Interviewer: The target is a phage protein from Sodalis, possibly just one domain of it: MLLAIEQALSRLLGVKVYQLLGTQHDGDFVTVQQISDRPVDGGLVSTGLVIGRYQLSFVSRRFERVLAMDNQVWAAWRTVVHGDIGGCPVQYIERSHLYDSLEDSKWYRRVRDYLIYHPEIAS

The starting binder is a nanobody, numbered sequentially along its chain: QVQLQESGGGLVQAGGSLRLSCAASGSISGIVLMGWYRQAPGKQRELLASIFSTGRIFYADSVKDRFTISRDNAKNTVYLQINSLKPEDTAVYYCNSVQRIGDYDFKAYWGQGTQVTVSS

Backbone model:
Amino acid sequence: MLLAIEQALSRLLGVKVYQLLGTQHDGDFVTVQQISDRPVDGGLVSTGLVIGRYQLSFVSRRFERVLAMDNQVWAAWRTVVHGDIGGCPVQYIERSHLYDSLEDSKWYRRVRDYLIYHPEIAS
Amino acid sequence: QVQLQESGGGLVQAGGSLRLSCAASGSISGIVLMGWYRQAPGKQRELLASIFSTGRIFYADSVKDRFTISRDNAKNTVYLQINSLKPEDTAVYYCNSVQRIGDYDFKAYWGQGTQVTVSS
């Protein structure tokens, strides 16, 4: 799932996408981090459902570009039901909390959480 | 926390239809989706359809042309209309709810199941 998300974001936004990398970059970029990817507890019976938490950071010298990248991702993902991200099956996508910051007095950053509902078979 | 009561199962001839109901009660405010599963003897429990709190609907490919999920918010009840029934649809049908128990924590709850038997 994480690699599929990275590749899908890179194609969608036309920027470099990194996992857990620093901020040393001259252009706009995105980071993606898998925070969790947990099966839903159904007791003794498996639901076959996994809810993954993914944290995206949109980074630019221009705040309007941060907003545009965040909006572009949601525009693409808000309608995903019984679909895929980069060939990985997805049942539903929930957009959650955001946090904005200005780092090193020059980089605007928006951190956005996504919950991605997907089948457990992604082993 | 949440209680799920299924109804509407029974014996039906091939080509017939049934409407299953699942009434949710108790602590229902945290429900993010409700769904229907079935389990035939010797098989794993399979997801058929889900309805999310936003109203978005998911169907398994095996059933999307014959099954319809719907919700009555006033009654906290989810329905599964099952049409053009075949003997291979014979199973116990289970209601499921997924409830948010924290910002990023979820738990699923099951009903008791209702038997659907399709005769040829």
């Amino acid at each position: 799932m994480l690699l599929a998300i990275e590749q899908a974001l890179s194609r969608l936004l036309g920027v470099k996408v990194y996992q857990l990398l620093g901020t040393q970059h001259d252009g706009d970029f995105v980071t993606v981090q898998q925070i969790s990817d947990r099966p839903v507890d159904g007791g003794l019976v498996s639901t076959g459902l996994v809810i993954g938490r993914y944290q995206l950071s949109f980074v630019s010298r221009r705040f309007e570009r941060v907003l545009a990248m965040d909006n572009q991702v949601w525009a693409a993902w808000r309608t995903v039901v019984h679909g895929d991200i980069g060939g990985c099956p997805v049942q539903y996508i929930e957009r959650s909390h955001l946090y904005d910051s200005l780092e090193d007095s020059k980089w605007y950053r928006r951190v956005r959480d996504y919950l991605i509902y997907h089948p457990e078979i992604a082993s | 926390q949440v209680q799920l009561q299924e109804s509407g199962g029974g014996l039906v001839q091939a080509g017939g239809s049934l409407r299953l109901s699942c009434a949710a009660s108790g602590s229902i405010s945290g429900i993010v989706l409700m769904g229907w599963y079935r389990q035939a003897p010797g098989k794993q429990r399979e997801l058929l359809a889900s309805i999310f709190s936003t109203g978005r609907i998911f169907y398994a490919d095996s059933v999307k042309d014959r099954f319809t999920i719907s919700r009555d918010n006033a009654k906290n009840t989810v329905y599964l209309q099952i049409n053009s029934l075949k003997p291979e649809d014979t199973a116990v049908y289970y209601c499921n709810s997924v409830q948010r128990i924290g910002d990023y924590d979820f738990k699923a709850y099951w009903g008791q199941g209702t038997q659907v038997t399709v005769s040829s």

Where do they meet?

Designer: On a face of target strands carrying R38, I51, R53, Y92, E94, D113, L115 and Y117. The binder's CDR3 reaches across them to the loop around the target's V40 and D41, while CDR2 sits by its V81, H82 and Y92. All structures and outcomes here are computed, with no experimental confirmation. Each mutant is compared with the baseline, the best design so far.

Interviewer: How does F106N, in CDR3, affect the bound state?

Designer: It is predicted to be strongly destabilised. The binder's F106 rests on the target's hydrophobic V40, I51 and L115. Asparagine adds a backbone hydrogen bond to the target's D41 but loses L115, and a small polar group probably covers this patch poorly.

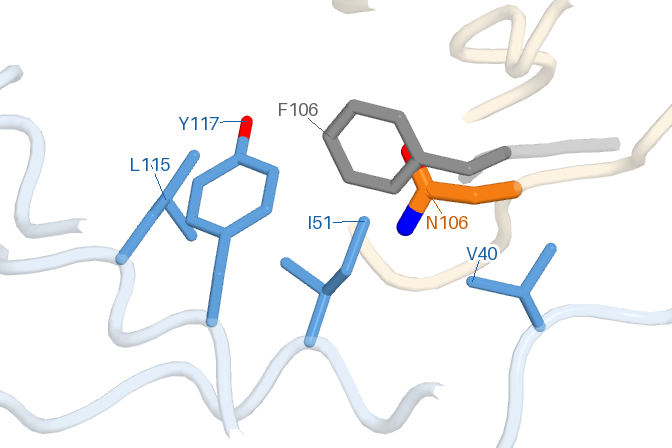
F106N beside the target's V40, I51 and L115, with the old side chain gray, the new one orange and target residues blue. In every panel, a dashed line is a polar contact in that particular model; the description keeps to bonds found in a majority of the models.

Interviewer: Which way does binding move with Y104V, also in CDR3?

Designer: No real change is predicted. Tyrosine lies against the target's R53, H97 and L115 and hydrogen-bonds to its D113. Valine keeps R53 and picks up S36. Elsewhere a salt bridge goes and hydrogen bonds to the target's backbone appear, perhaps balancing out.

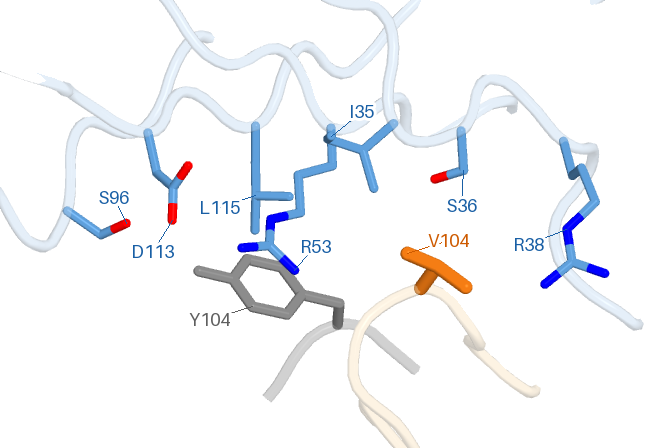
Y104V with the target's S36, R53, D113 and L115.

Interviewer: Does R56F, in CDR2, retain less affinity?

Designer: No, about the same is predicted. Phenylalanine gives up arginine's hydrogen bond to the target's R78 backbone but still touches its V81 and Y92, so that bond looks dispensable.

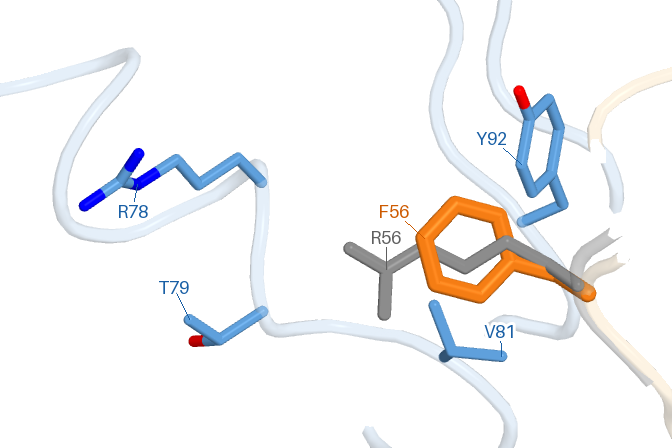
R56F with the target's R78, V81 and Y92.

Interviewer: Does Y104T enhance affinity?

Designer: No, predicted affinity is comparable. Like the similarly shaped valine, threonine meets the target's S36 and R53 and gives up H97, L115 and D113. The ring seems optional.

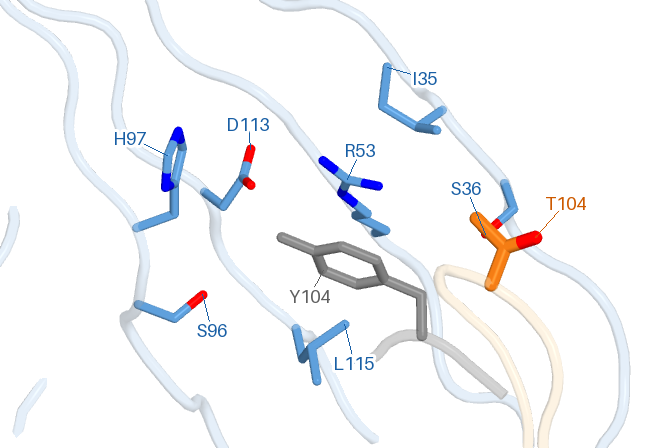
Y104T with the target's S36, R53, D113 and L115.

Interviewer: How does the CDR3 mutant A108T bind?

Designer: Far more weakly, by prediction. The binder's A108 makes a backbone-to-backbone hydrogen bond with the target's D41. With threonine the complex cannot be placed reliably, so contacts offer no explanation. A branched side chain may crowd this close approach.

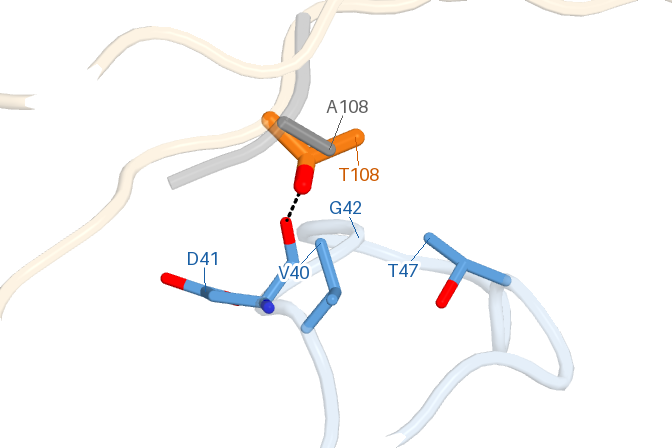
A108T with the target's V40, D41 and G42.

Interviewer: What does F52Y, in CDR2, do to the bound state?

Designer: It is predicted to stabilise it. The ring stays against the target's Y92 and Y117, and the added hydroxyl offers a hydrogen bond to its H82. That plausibly helps, though framework contacts shift too, with the binder's Y37 leaving the target's T47. This mutant becomes the baseline.

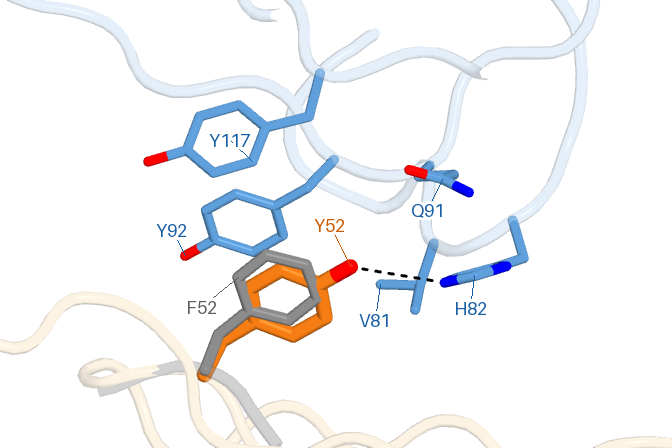
F52Y with the target's H82, Y92 and Y117.

Interviewer: In which direction does F106M take binding?

Designer: Sharply downward, in the prediction. Methionine keeps the target's V40 and I51 but, like asparagine, misses L115, and the binder's Y52 slips off the target's Y117. Being hydrophobic is apparently insufficient, and the ring's breadth may be what counts.

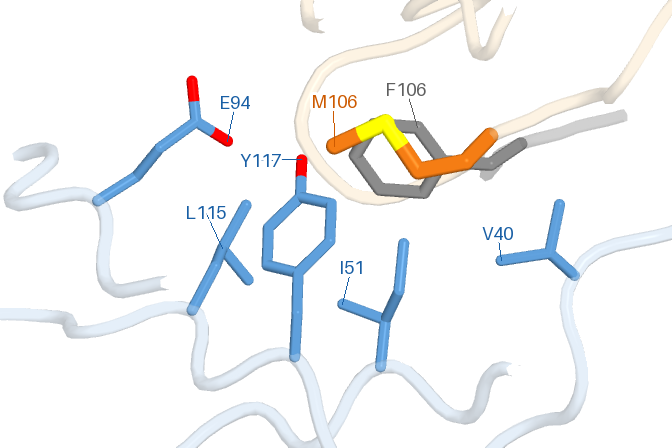
F106M with the target's V40, I51 and L115.

Interviewer: Does Y104A retain less affinity than the baseline?

Designer: Yes, less is predicted. Alanine only grazes the target's S36 and R38, losing the packing against R53 and L115 and the hydrogen bonds to D113 and R38. Valine and threonine both reach R53, so some bulk there seems necessary. The binder's R56 also ends up near the target's like-charged R78.

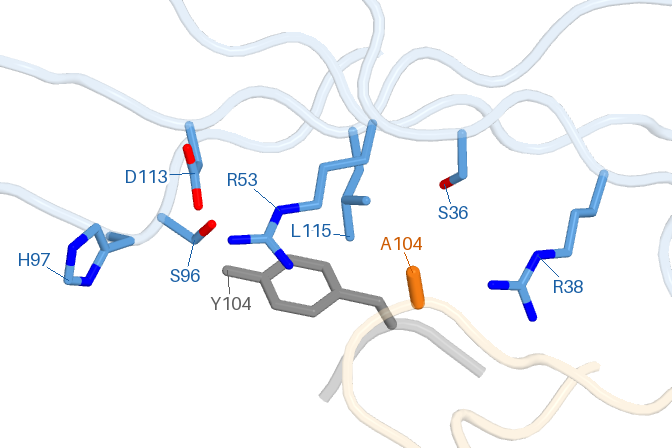
Y104A with the target's S36, R38, R53 and D113.

Interviewer: Is affinity enhanced by F58M, in CDR2?

Designer: No, it is predicted to be comparable. Methionine keeps phenylalanine's contact with the target's H82 and adds Q91. The binder's Y37 regains the target's T47 and its Y59 bonds to the target's H82, but Y52 loses its own bond there, possibly an even trade.

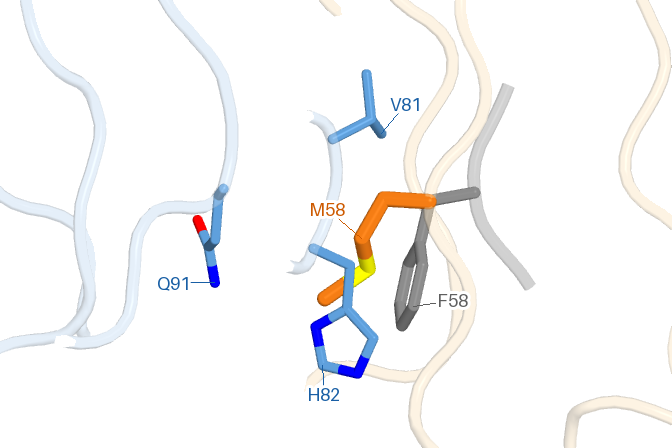
F58M with the target's V81, H82 and Q91.

Interviewer: How does Y52R bind compared with the baseline?

Designer: Much more weakly, as modelled. Arginine still touches the target's Y92 and Y117 but loses the hydrogen bond to H82, and the binder's neighbouring T54 loses its bond to Y92. A flexible, charged chain seems a poor substitute for a ring among these aromatics.

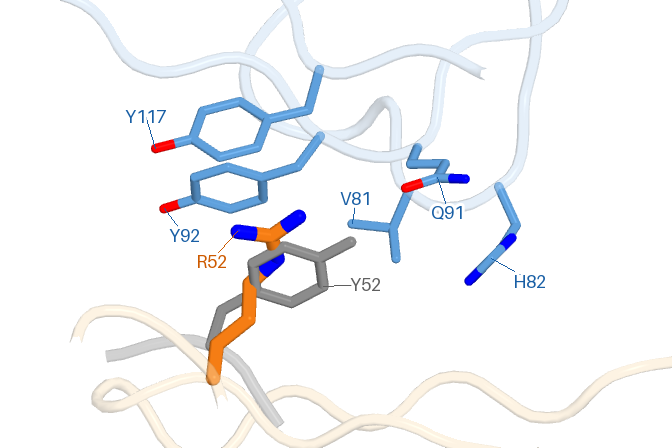
Y52R with the target's H82, Y92 and Y117.

Interviewer: What is the impact of R100S, in CDR3, on the bound state?

Designer: It is predicted to be destabilised. Arginine forms a salt bridge with the target's E94, whereas the short, neutral serine finds no lasting partner. Losing that charge pair is the likely cost.

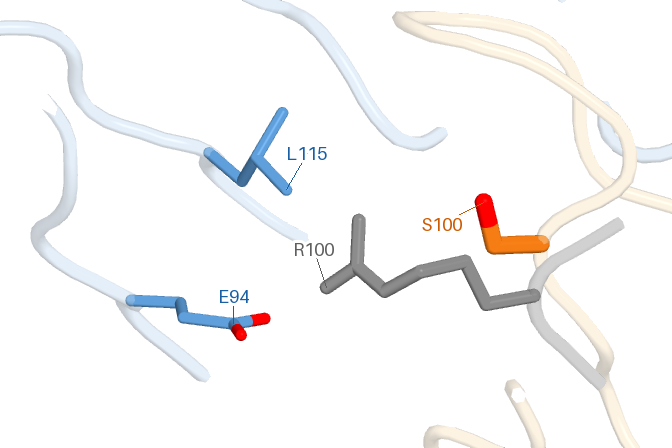
R100S with the target's E94 and L115.

Interviewer: Which way does binding go with Y52I?

Designer: Predicted binding deteriorates. Isoleucine touches the target's Y92, E94 and Y117 but cannot offer a side-chain hydrogen bond to H82. The binder's T54 and R100 also lose their links to the target's Y92 and E94, suggesting the branched shape unsettles its neighbours.

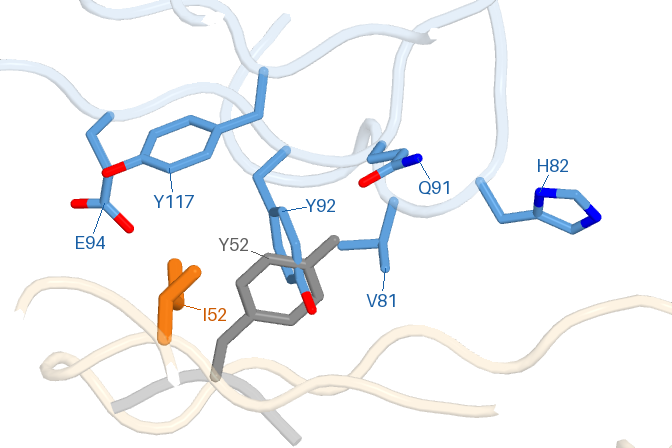
Y52I with the target's H82, Y92, E94 and Y117.

Interviewer: Does Y104F give up any affinity?

Designer: No, it is expected to retain about the same. The ring stays on the target's R53 and L115 while the hydrogen bonds to D113 and R38 disappear. Packing again appears to matter more here than polar contacts.

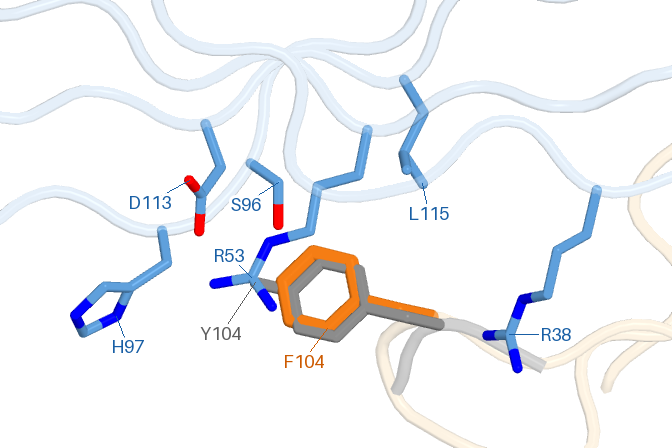
Y104F with the target's R53, D113 and L115.

Interviewer: Does F58G show enhanced affinity?

Designer: Yes, the prediction is for enhanced affinity. Glycine merely brushes the target's V81 and H82, but the binder's Y52 now nestles against H82, where F58 used to lie, and its Y37 again bonds to the target's T47 backbone. Removing the side chain may let Y52 settle in, which the bulky methionine does not achieve. This edit joins F52Y in the baseline.

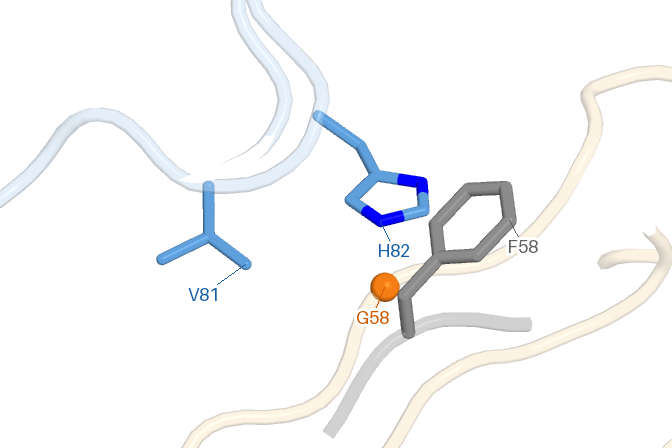
F58G with the target's V81 and H82.

Interviewer: How does Y52T bind against that baseline?

Designer: Far more weakly, the prediction says. Tyrosine now spans the target's V81, H82, Y92 and Y117. Threonine reaches only Y92, and the binder's T54 loses its bond to that residue. A hydroxyl on so short a side chain apparently cannot stand in.

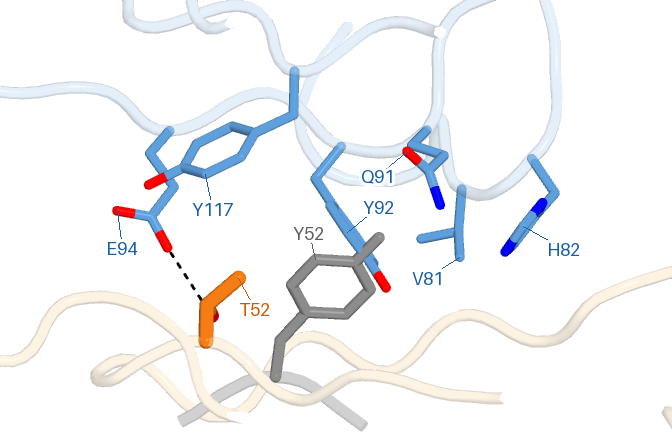
Y52T with the target's V81, H82, Y92 and Y117.

Interviewer: How does I57T, in CDR2, affect the bound state?

Designer: It is predicted to be essentially unaltered. Both side chains only skim the target's V81, so polarity here probably matters little.

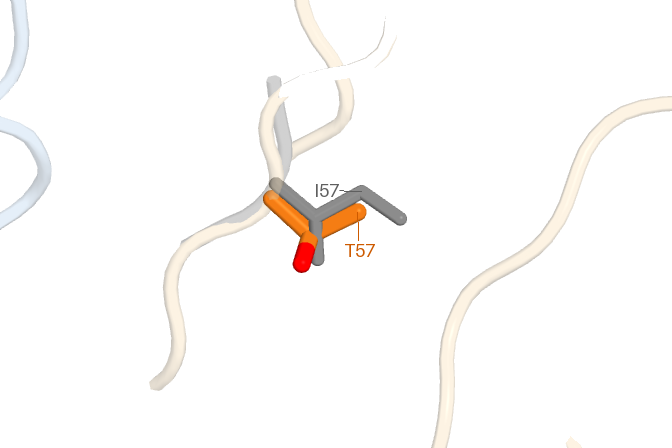
I57T, with no target residue close enough to be drawn.

Interviewer: Which way does Y52R move binding with G58 in place?

Designer: Steeply downward, by prediction. Tyrosine's contacts give way to a complex with no dependable modelled arrangement, so there are no new ones to read. Extra room nearby does not appear to rescue arginine.

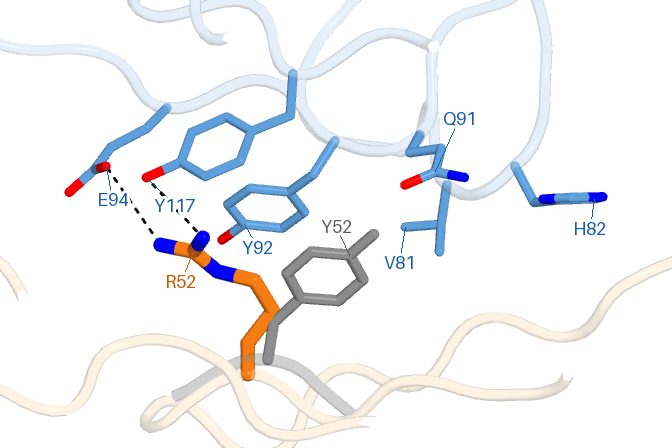
Y52R with the target's V81, H82, Y92 and Y117.

Interviewer: Does R100K retain less affinity?

Designer: No, predicted affinity holds. Lysine keeps the salt bridge with the target's E94. Set beside serine, that suggests either long, positive side chain will do.

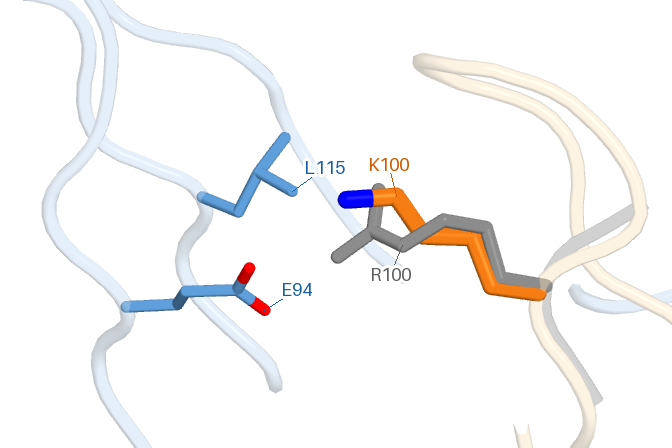
R100K with the target's E94 and L115.

Interviewer: Which design is best overall?

Designer: The one carrying F52Y and F58G, predicted to bind far better than the start: QVQLQESGGGLVQAGGSLRLSCAASGSISGIVLMGWYRQAPGKQRELLASIYSTGRIGYADSVKDRFTISRDNAKNTVYLQINSLKPEDTAVYYCNSVQRIGDYDFKAYWGQGTQVTVSS

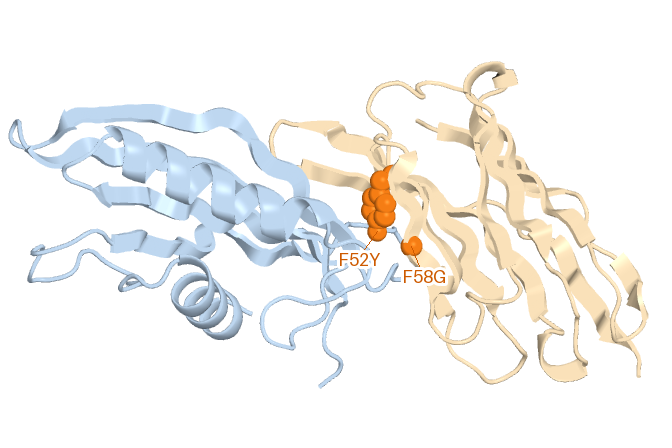
The whole final complex, target pale blue and binder pale orange, with side chains that differ from the start as orange spheres.

Interviewer: What does this target want from a binder?

Designer: The predictions favor aromatic rings at two binder positions: tyrosine at 52, among the target's V81, H82, Y92 and Y117, and phenylalanine at 106, across its V40, I51 and L115. They also favor glycine at 58, arginine or lysine at 100 facing the target's E94, and enough side chain at 104 to reach its R53. Binder positions 56 and 57 tolerate the substitutions tried. The edits to avoid are replacing either key ring with a non-aromatic side chain, removing the charge at 100, trimming 104 to alanine, and putting threonine in place of A108 beside the target's D41 loop.